Biochemist: Which surface of the target, a DUF7768 domain-containing protein, does this antibody Fv cover?

Target: MEKAFAYICTAADTAPRLLKRYCRKVYELGYVPICPKLNDGQYLALDNADEKRDFHNIARQKLGRCRMLVVCGKEISNSMSAEIGLAEKRNIICTTLDGLARIKEAGEDNAI

Starting Fv: VH: QITLKESGPTLVKPTQTLTLTCTFSGFSFEDLILGLSWIRQPPGKALEWLASIDFLDQKKYNPSLKSRLTVTKDTSKNQVVLTMTNMDPVDTATYYCARRYAGPFAYWGQGTLVTVSS VL: DIQMTQSPSSLSTSVGDRVTITCRASQDISSKLAWYQQKPGKAPKLLIYDATSLESGVASRFSGSGSGTDFTFTISSLQPEDVATYFCQQYSSSSLTFGQGTKLEIK

This is the structural model for those sequences.
């Protein structure tokens, strides 16, 4: 059975250790974690304006392929609000790590 | 069918505390990813955002009014409650409950007029 | 707070005319701008989001353009049912702010 993609939505300054922890939890729940900060952030120079713009465009493109957006952390920043807005417009499920676990237990991710 | 409905007093005396309730249906509190807001409009004037609460229980307030405002939730009743202290005649307005969805306020209640008069 | 300034404050024109309303933000808000229509006694109705995108179910005569600080709302051919107040709103920051509105009337 093909696993759904789940986008990791975090504040811009989230530490790599914490990003890895979020990805691990999403993986353990049976989803494919999508975390551009841990992947594309490794090879793009985010202090370069053109590459920062490309990073955001790549992240938006990857989000468009996801079934889920998972809000991680205690707050929703302005940058996270932009990603959430896009996800909601495209009918991507927006939830938390706890909410993702409930969706998996109920089997509701298969209905999408 | 997503609906939002404001309820509470229509007349308040100066210095009293206003309590307004937004009752919603067609979604749950966990769906308020970008939050539910209170917005007011004095007659013939601009809309003014007051406060919001989101599914993480993060509360945000208009800085110019923050000392007078409290927003809370009751998830079992699908309600969000606004409290505004020390009401003054300049606070006479229609008060709206509105939900952000995909960025902007896509869903609005019908509004309730609150008149502040002795 | 980000201040939103609309122009004009009121406008009276004829059915079939092209209507243009502008909105200026006091700082860069990217494309995080919405346009609303409000008829007397009613709640606002979302018309345009993300500065240029038409909300589902909204007539194609309505459009938006701009980014950064300068934004334009257009009605390509005014209809009688378009009599209303129109206002912009930024959602770039957590302190959400609205333009003061443009009251549109038919001659």
């Amino acid at each position: 059975m093909e696993k759904a993609f789940a986008y990791i939505c975090t504040a811009a300054d989230t530490a790599p250790r914490l990003l890895k922890r979020y990805c691990r939890k999403v993986y353990e729940l049976g989803y494919v974690p999508i975390c551009p900060k841990l992947n594309d952030g490794q090879y793009l120079a985010l202090d370069n304006a053109d590459e920062k713009r490309d990073f955001h465009n790549i992240a938006r493109q990857k989000l468009g392929r996801c079934r889920m957006l998972v809000v991680c952390g205690k707050e929703i920043s302005n940058s996270m609000s932009a990603e959430i807005g896009l996800a909601e417009k495209r009918n991507i499920i927006c939830t938390t790590l706890d909410g993702l676990a409930r969706i998996k237990e109920a089997g509701e991710d298969n209905a999408i | 069918q997503i609906t939002l409905k404001e309820s509470g007093p229509t007349l308040v005396k100066p210095t009293q505390t206003l309590t307004l309730t937004c009752t919603f249906s067609g979604f749950s509190f966990e769906d308020l990813i970008l939050g539910l807001s209170w917005i007011r409009q004095p007659p013939g004037k601009a809309l003014e955002w007051l406060a919001s609460i989101d599914f993480l229980d993060q509360k945000k307030y208009n800085p110019s009014l923050k000392s007078r405002l409290t927003v809370t939730k009751d998830t079992s009743k699908n309600q969000v409650v606004l409290t505004m202290t020390n009401m003054d005649p300049v606070d006479t307005a229609t008060y709206y409950c509105a939900r952000r969805y995909a960025g902007p306020f896509a869903y609005w209640g019908q509004g309730t007029l609150v008149t502040v008069s002795s | 707070d980000i201040q939103m300034t609309q122009s004009p404050s009121s406008l009276s024109t004829s059915v079939g005319d092209r209507v243009t309303i502008t909105c200026r933000a006091s700082q860069d808000i990217s494309s995080k701008l919405a346009w609303y229509q409000q008829k007397p006694g009613k709640a606002p109705k979302l018309l345009i989001y993300d500065a240029t995108s038409l909300e589902s179910g909204v007539a194609s005569r309505f459009s938006g353009s701009g980014s950064g600080t300068d934004f334009t709302f257009t009605i390509s051919s005014l209809q009688p049912e378009d009599v209303a107040t129109y206002f912009c709103q930024q959602y770039s920051s957590s302190s959400l702010t609205f333009g003061q509105g443009t009251k549109l009337e038919i001659k």

Structural biologist: Mainly a helix running through target N78, S81, I84, E88 and K89, plus neighbouring strand residues V71, C94 and T96 and loop residues E75 and I76. Numbering is sequential along each chain. All structures and binding effects here are computed, not measured.

Biochemist: Give me a verdict on VH L34V: tighter, looser or the same?

Structural biologist: Much looser, by prediction. This CDR-H1 leucine rests against target S81 and I84, whereas with valine the complex cannot be modelled reliably. The shorter, beta-branched side chain may fit the helix poorly.

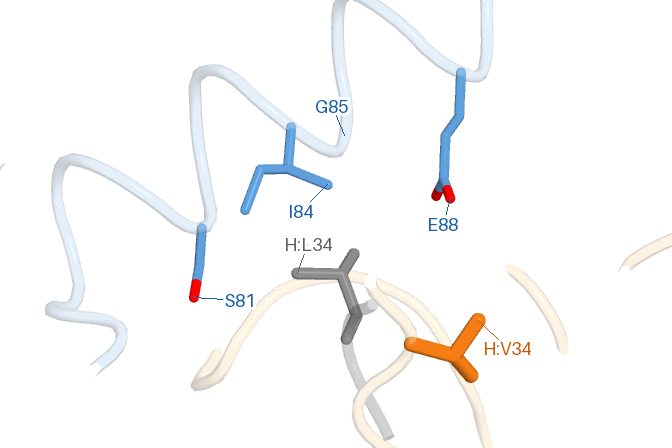
VH L34V near target S81, I84, G85 and E88, with the old side chain gray, the new one orange and target residues blue. These views use one predicted model apiece and draw its polar contacts as dashes; only those that persist from model to model count as bonds in the text.

Biochemist: In which direction does VL K32E push binding?

Structural biologist: Upward in the prediction, so it joins the parent sequence, against which each new variant is judged. Both residues only graze target A82 from CDR-L1, so direct contacts don't explain the gain. Reversing the charge may improve longer-range electrostatics.

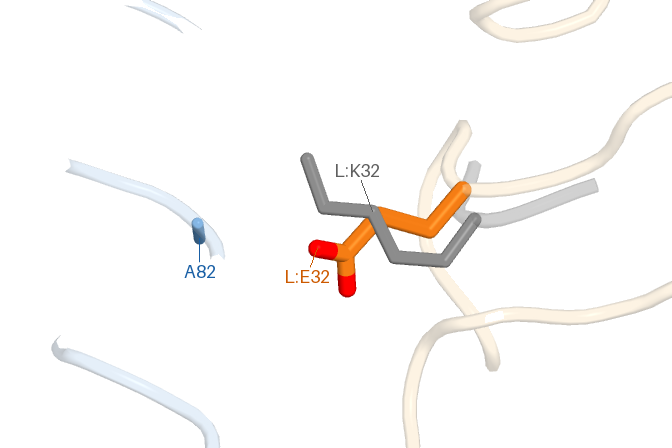
VL K32E beside target A82.

Biochemist: How would you characterise the impact of VH Y101K on the bound state?

Structural biologist: It is predicted to be strongly destabilised. The CDR-H3 tyrosine lies against target E88 and hydrogen-bonds to its backbone. Lysine yields no dependable binding geometry, perhaps because a flexible chain substitutes poorly for the ring.

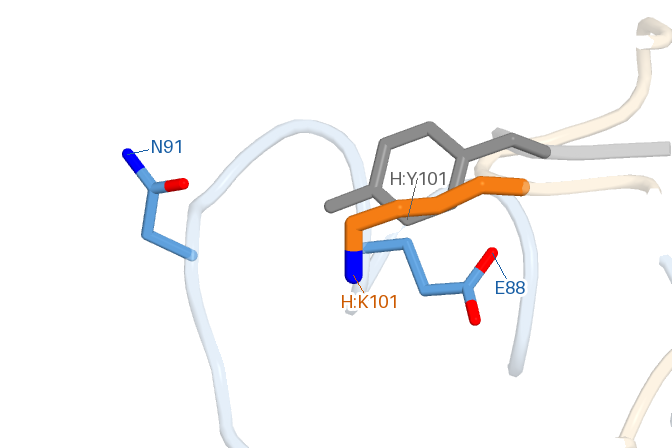
VH Y101K with target E88 and N91.

Biochemist: Is VH Y101R tighter, looser or the same?

Structural biologist: Far looser, as computed. Arginine gives no trustworthy structure in which to check the tyrosine's contacts. A positive charge near target E88 is apparently not enough.

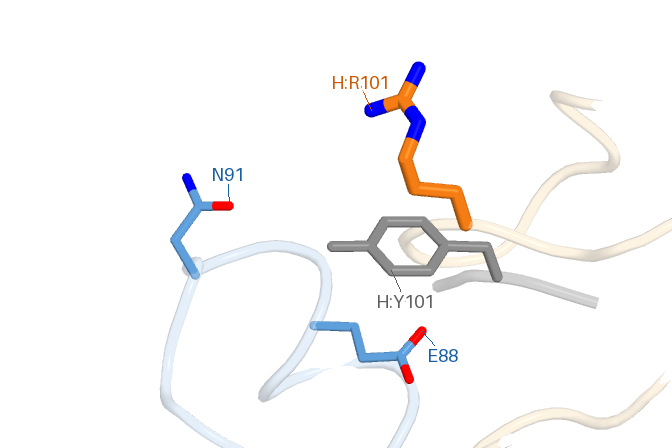
VH Y101R with target E88 and N91.

Biochemist: Which way does VH G103N move binding?

Structural biologist: Sharply downward in the model. This CDR-H3 glycine just brushes target G85, and with asparagine the Fv's placement is uncertain. There may be little room for a side chain.

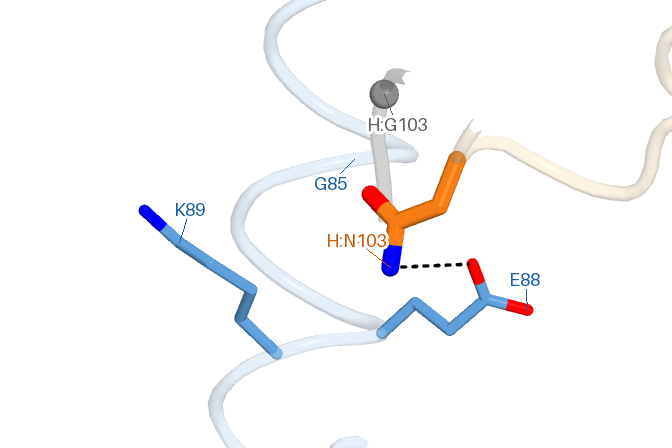
VH G103N near target G85, E88 and K89.

Biochemist: What does VH G103Y do to the bound state?

Structural biologist: The modelled state is greatly destabilised. Again, light contact with target G85 gives way to an unreliable structure. Crowding could explain both substitutions, as could a loop conformation that needs glycine.

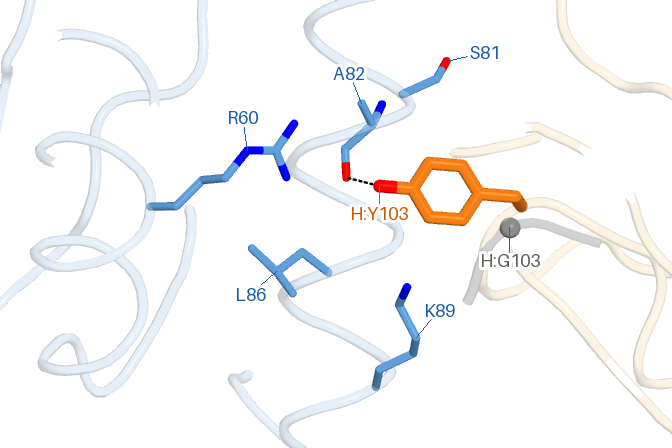
VH G103Y among target R60, S81, A82, L86 and K89.

Biochemist: Your verdict on VH I33Q?

Structural biologist: About the same predicted binding, so the parent sequence keeps isoleucine. It sits in CDR-H1 against target I84 and C94. Glutamine loses I84 but stays against C94 and hydrogen-bonds to its backbone, plausibly an even trade.

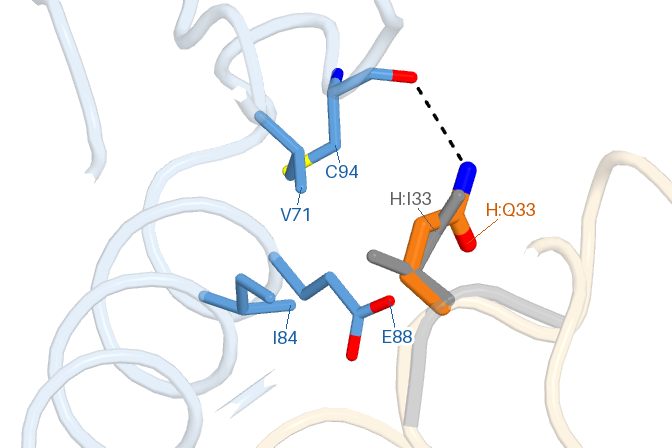
VH I33Q with target V71, I84, E88 and C94.

Biochemist: Where does VH Y101Q push binding?

Structural biologist: Steeply downward, by prediction. Glutamine makes only glancing contact with target E88, losing both the tyrosine's packing and its hydrogen bond to that backbone. A polar tip seems unable to stand in for the ring.

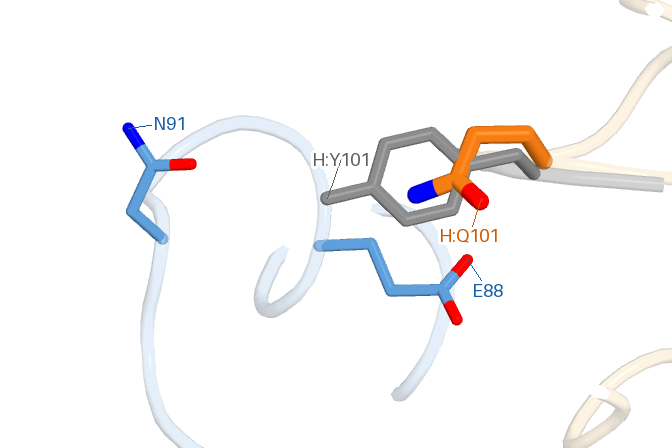
VH Y101Q with target E88 and N91.

Biochemist: How does VH A102G affect the bound state?

Structural biologist: It is stabilised in the model, and the substitution is carried forward. Glycine keeps this CDR-H3 position's backbone hydrogen bond to target E88 but gives up alanine's packing against E88 and K89. Target K89 also switches its salt bridge from VL D50 to VL E55. Removing the methyl may let the interface settle more favourably.

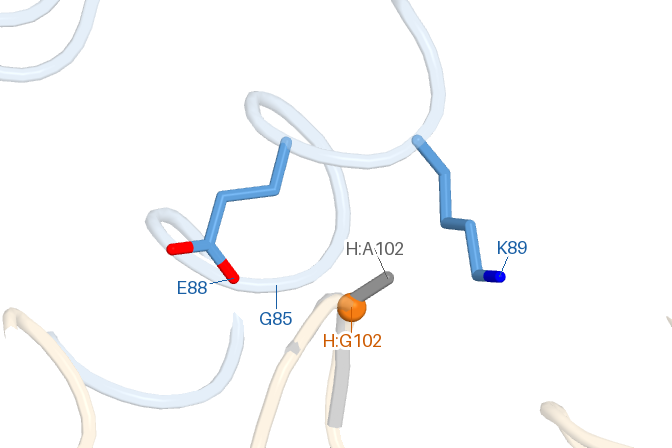
VH A102G near target G85, E88 and K89.

Biochemist: Tighter, looser or the same for VH L34M?

Structural biologist: Much looser, as computed. Methionine retains leucine's contacts with target S81 and I84 and extends to G85 and E88, while VH L56 loses its contact with target E75. Touching more of the helix need not mean fitting it better. Taken with valine, this suggests the site prefers leucine's particular shape.

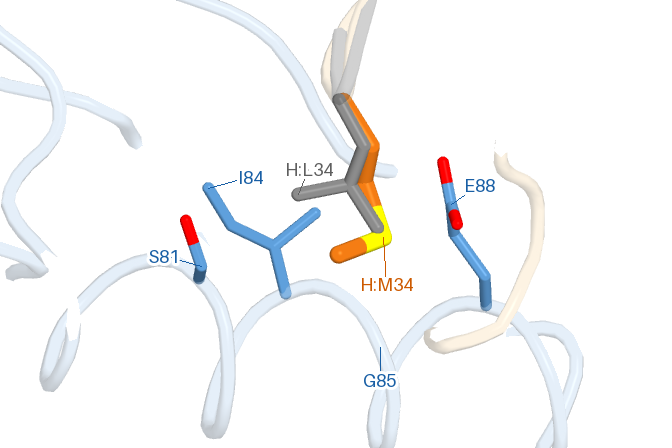
VH L34M near target S81, I84, G85 and E88.

Biochemist: In which direction does VH A106T move binding?

Structural biologist: Hardly anywhere; predicted binding stays put, and alanine remains. It has no consistent contact with the target, and threonine only skims target K89. This CDR-H3 position probably lies too near the rim for a modest change to matter.

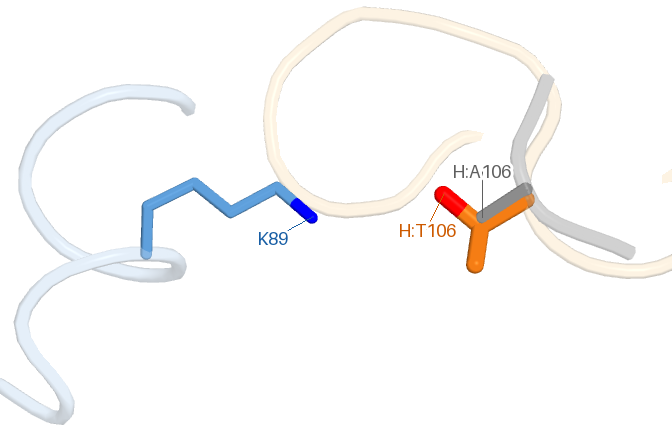
VH A106T beside target K89.

Biochemist: What is the impact of VH Y101N on the bound state?

Structural biologist: It is predicted to be destabilised, though less severely than by the earlier substitutions here. Asparagine still lies against target E88 but lacks the hydrogen bond to its backbone. The backbone of VL S94 also loses its hydrogen bond to target N78. Those losses, along with the missing ring, may account for the drop.

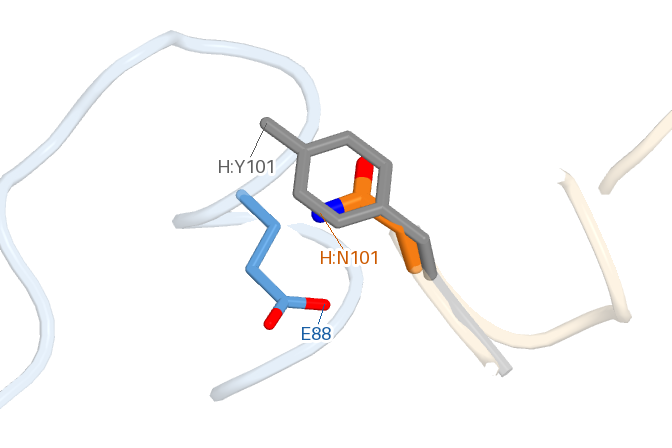
VH Y101N beside target E88.

Biochemist: What is your verdict on VH F55V?

Structural biologist: Tighter by prediction, so valine enters the parent sequence. The CDR-H2 phenylalanine spans target V71, I76 and T96. Valine keeps only T96, but VH I33 gains contact with target T95. Perhaps the bulky ring holds the neighbouring loop slightly off the strand, and a smaller hydrophobic group lets it sit closer.

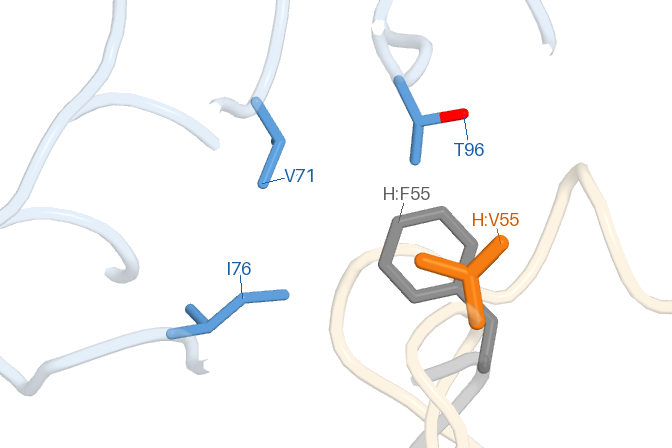
VH F55V with target V71, I76 and T96.

Biochemist: Which way does VH I33L push binding?

Structural biologist: Neither way appreciably in the model, so isoleucine stays. Leucine preserves the contacts with target I84, C94 and T95 and adds V71. Elsewhere, VH Q58 gains a hydrogen bond to the backbone of target I76, while VL S94 loses its bond to target N78. The gains and the loss may cancel.

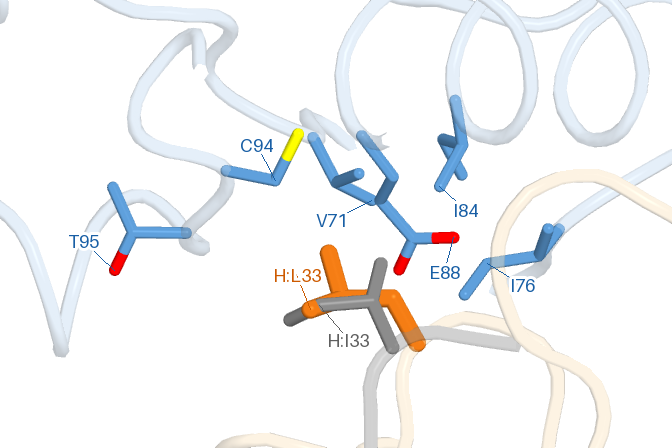
VH I33L among target V71, I76, I84, E88, C94 and T95.

Biochemist: How would you describe the bound state with VL S93H?

Structural biologist: Essentially unaltered, as computed, and serine is retained. Both residues merely brush target N78 from CDR-L3, so the larger imidazole apparently finds nothing more to engage.

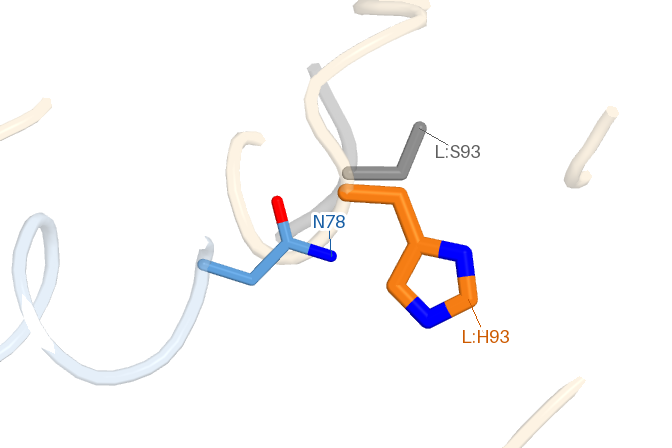
VL S93H beside target N78.

Biochemist: And VH Y101R on the current parent sequence: tighter, looser or the same?

Structural biologist: Far looser again in the prediction. This time arginine lies against target E88 and hydrogen-bonds to its backbone, as tyrosine does, and VH D54 gains contact with target I76. The contacts therefore don't explain the loss. The ring's shape or rigidity may be what matters.

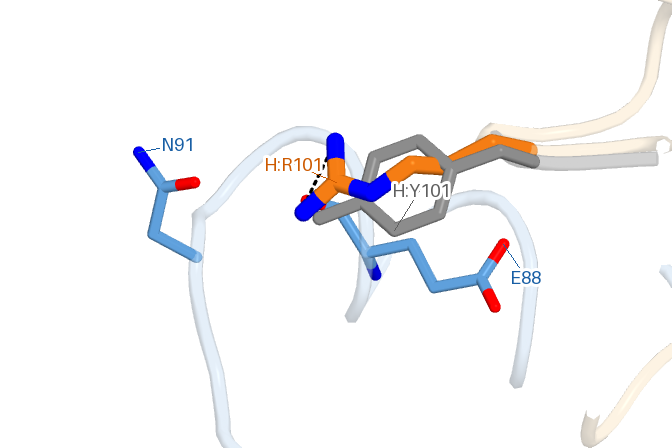
VH Y101R with target E88 and N91.

Biochemist: Which variant comes out best overall?

Structural biologist: The one combining VL K32E, VH A102G and VH F55V. It is predicted to bind far better than the starting Fv, and its interface is modelled with confidence.

Final Fv: VH: QITLKESGPTLVKPTQTLTLTCTFSGFSFEDLILGLSWIRQPPGKALEWLASIDVLDQKKYNPSLKSRLTVTKDTSKNQVVLTMTNMDPVDTATYYCARRYGGPFAYWGQGTLVTVSS VL: DIQMTQSPSSLSTSVGDRVTITCRASQDISSELAWYQQKPGKAPKLLIYDATSLESGVASRFSGSGSGTDFTFTISSLQPEDVATYFCQQYSSSSLTFGQGTKLEIK

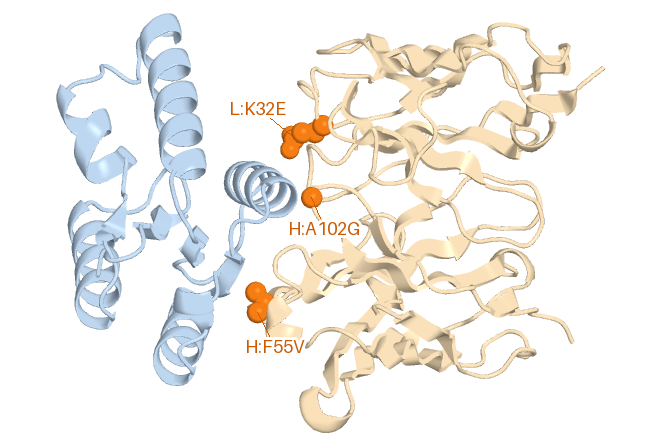
The whole final complex, with the target pale blue, the Fv pale orange and the side chains that differ from the start as orange spheres.

Biochemist: So what does this target want from a binder?

Structural biologist: Along the helix, the predictions favour leucine at VH 34 against target S81 and I84, and tyrosine at VH 101 against target E88. They also favour glycine at VH 102, whose backbone bonds to E88, and at VH 103. By the target's strand, valine at VH 55 does better than phenylalanine against T96, while VH 33, beside target C94, accepts isoleucine, leucine or glutamine. Glutamate is preferred to lysine at VL 32, despite little direct contact.

Around that core, the final model has salt bridges from VH E30 to target R102 and from VL E55 to target K89, which also rests against VL Y49. VH L56, Q58 and K60 cover the target's E75 and I76 loop, and the VL S94 backbone bonds to target N78. No variant tests those positions directly.

The predictions argue against valine or methionine at VH 34, basic or amide side chains at VH 101, and added bulk at VH 103. They appear to reward a close fit more than extra contacts.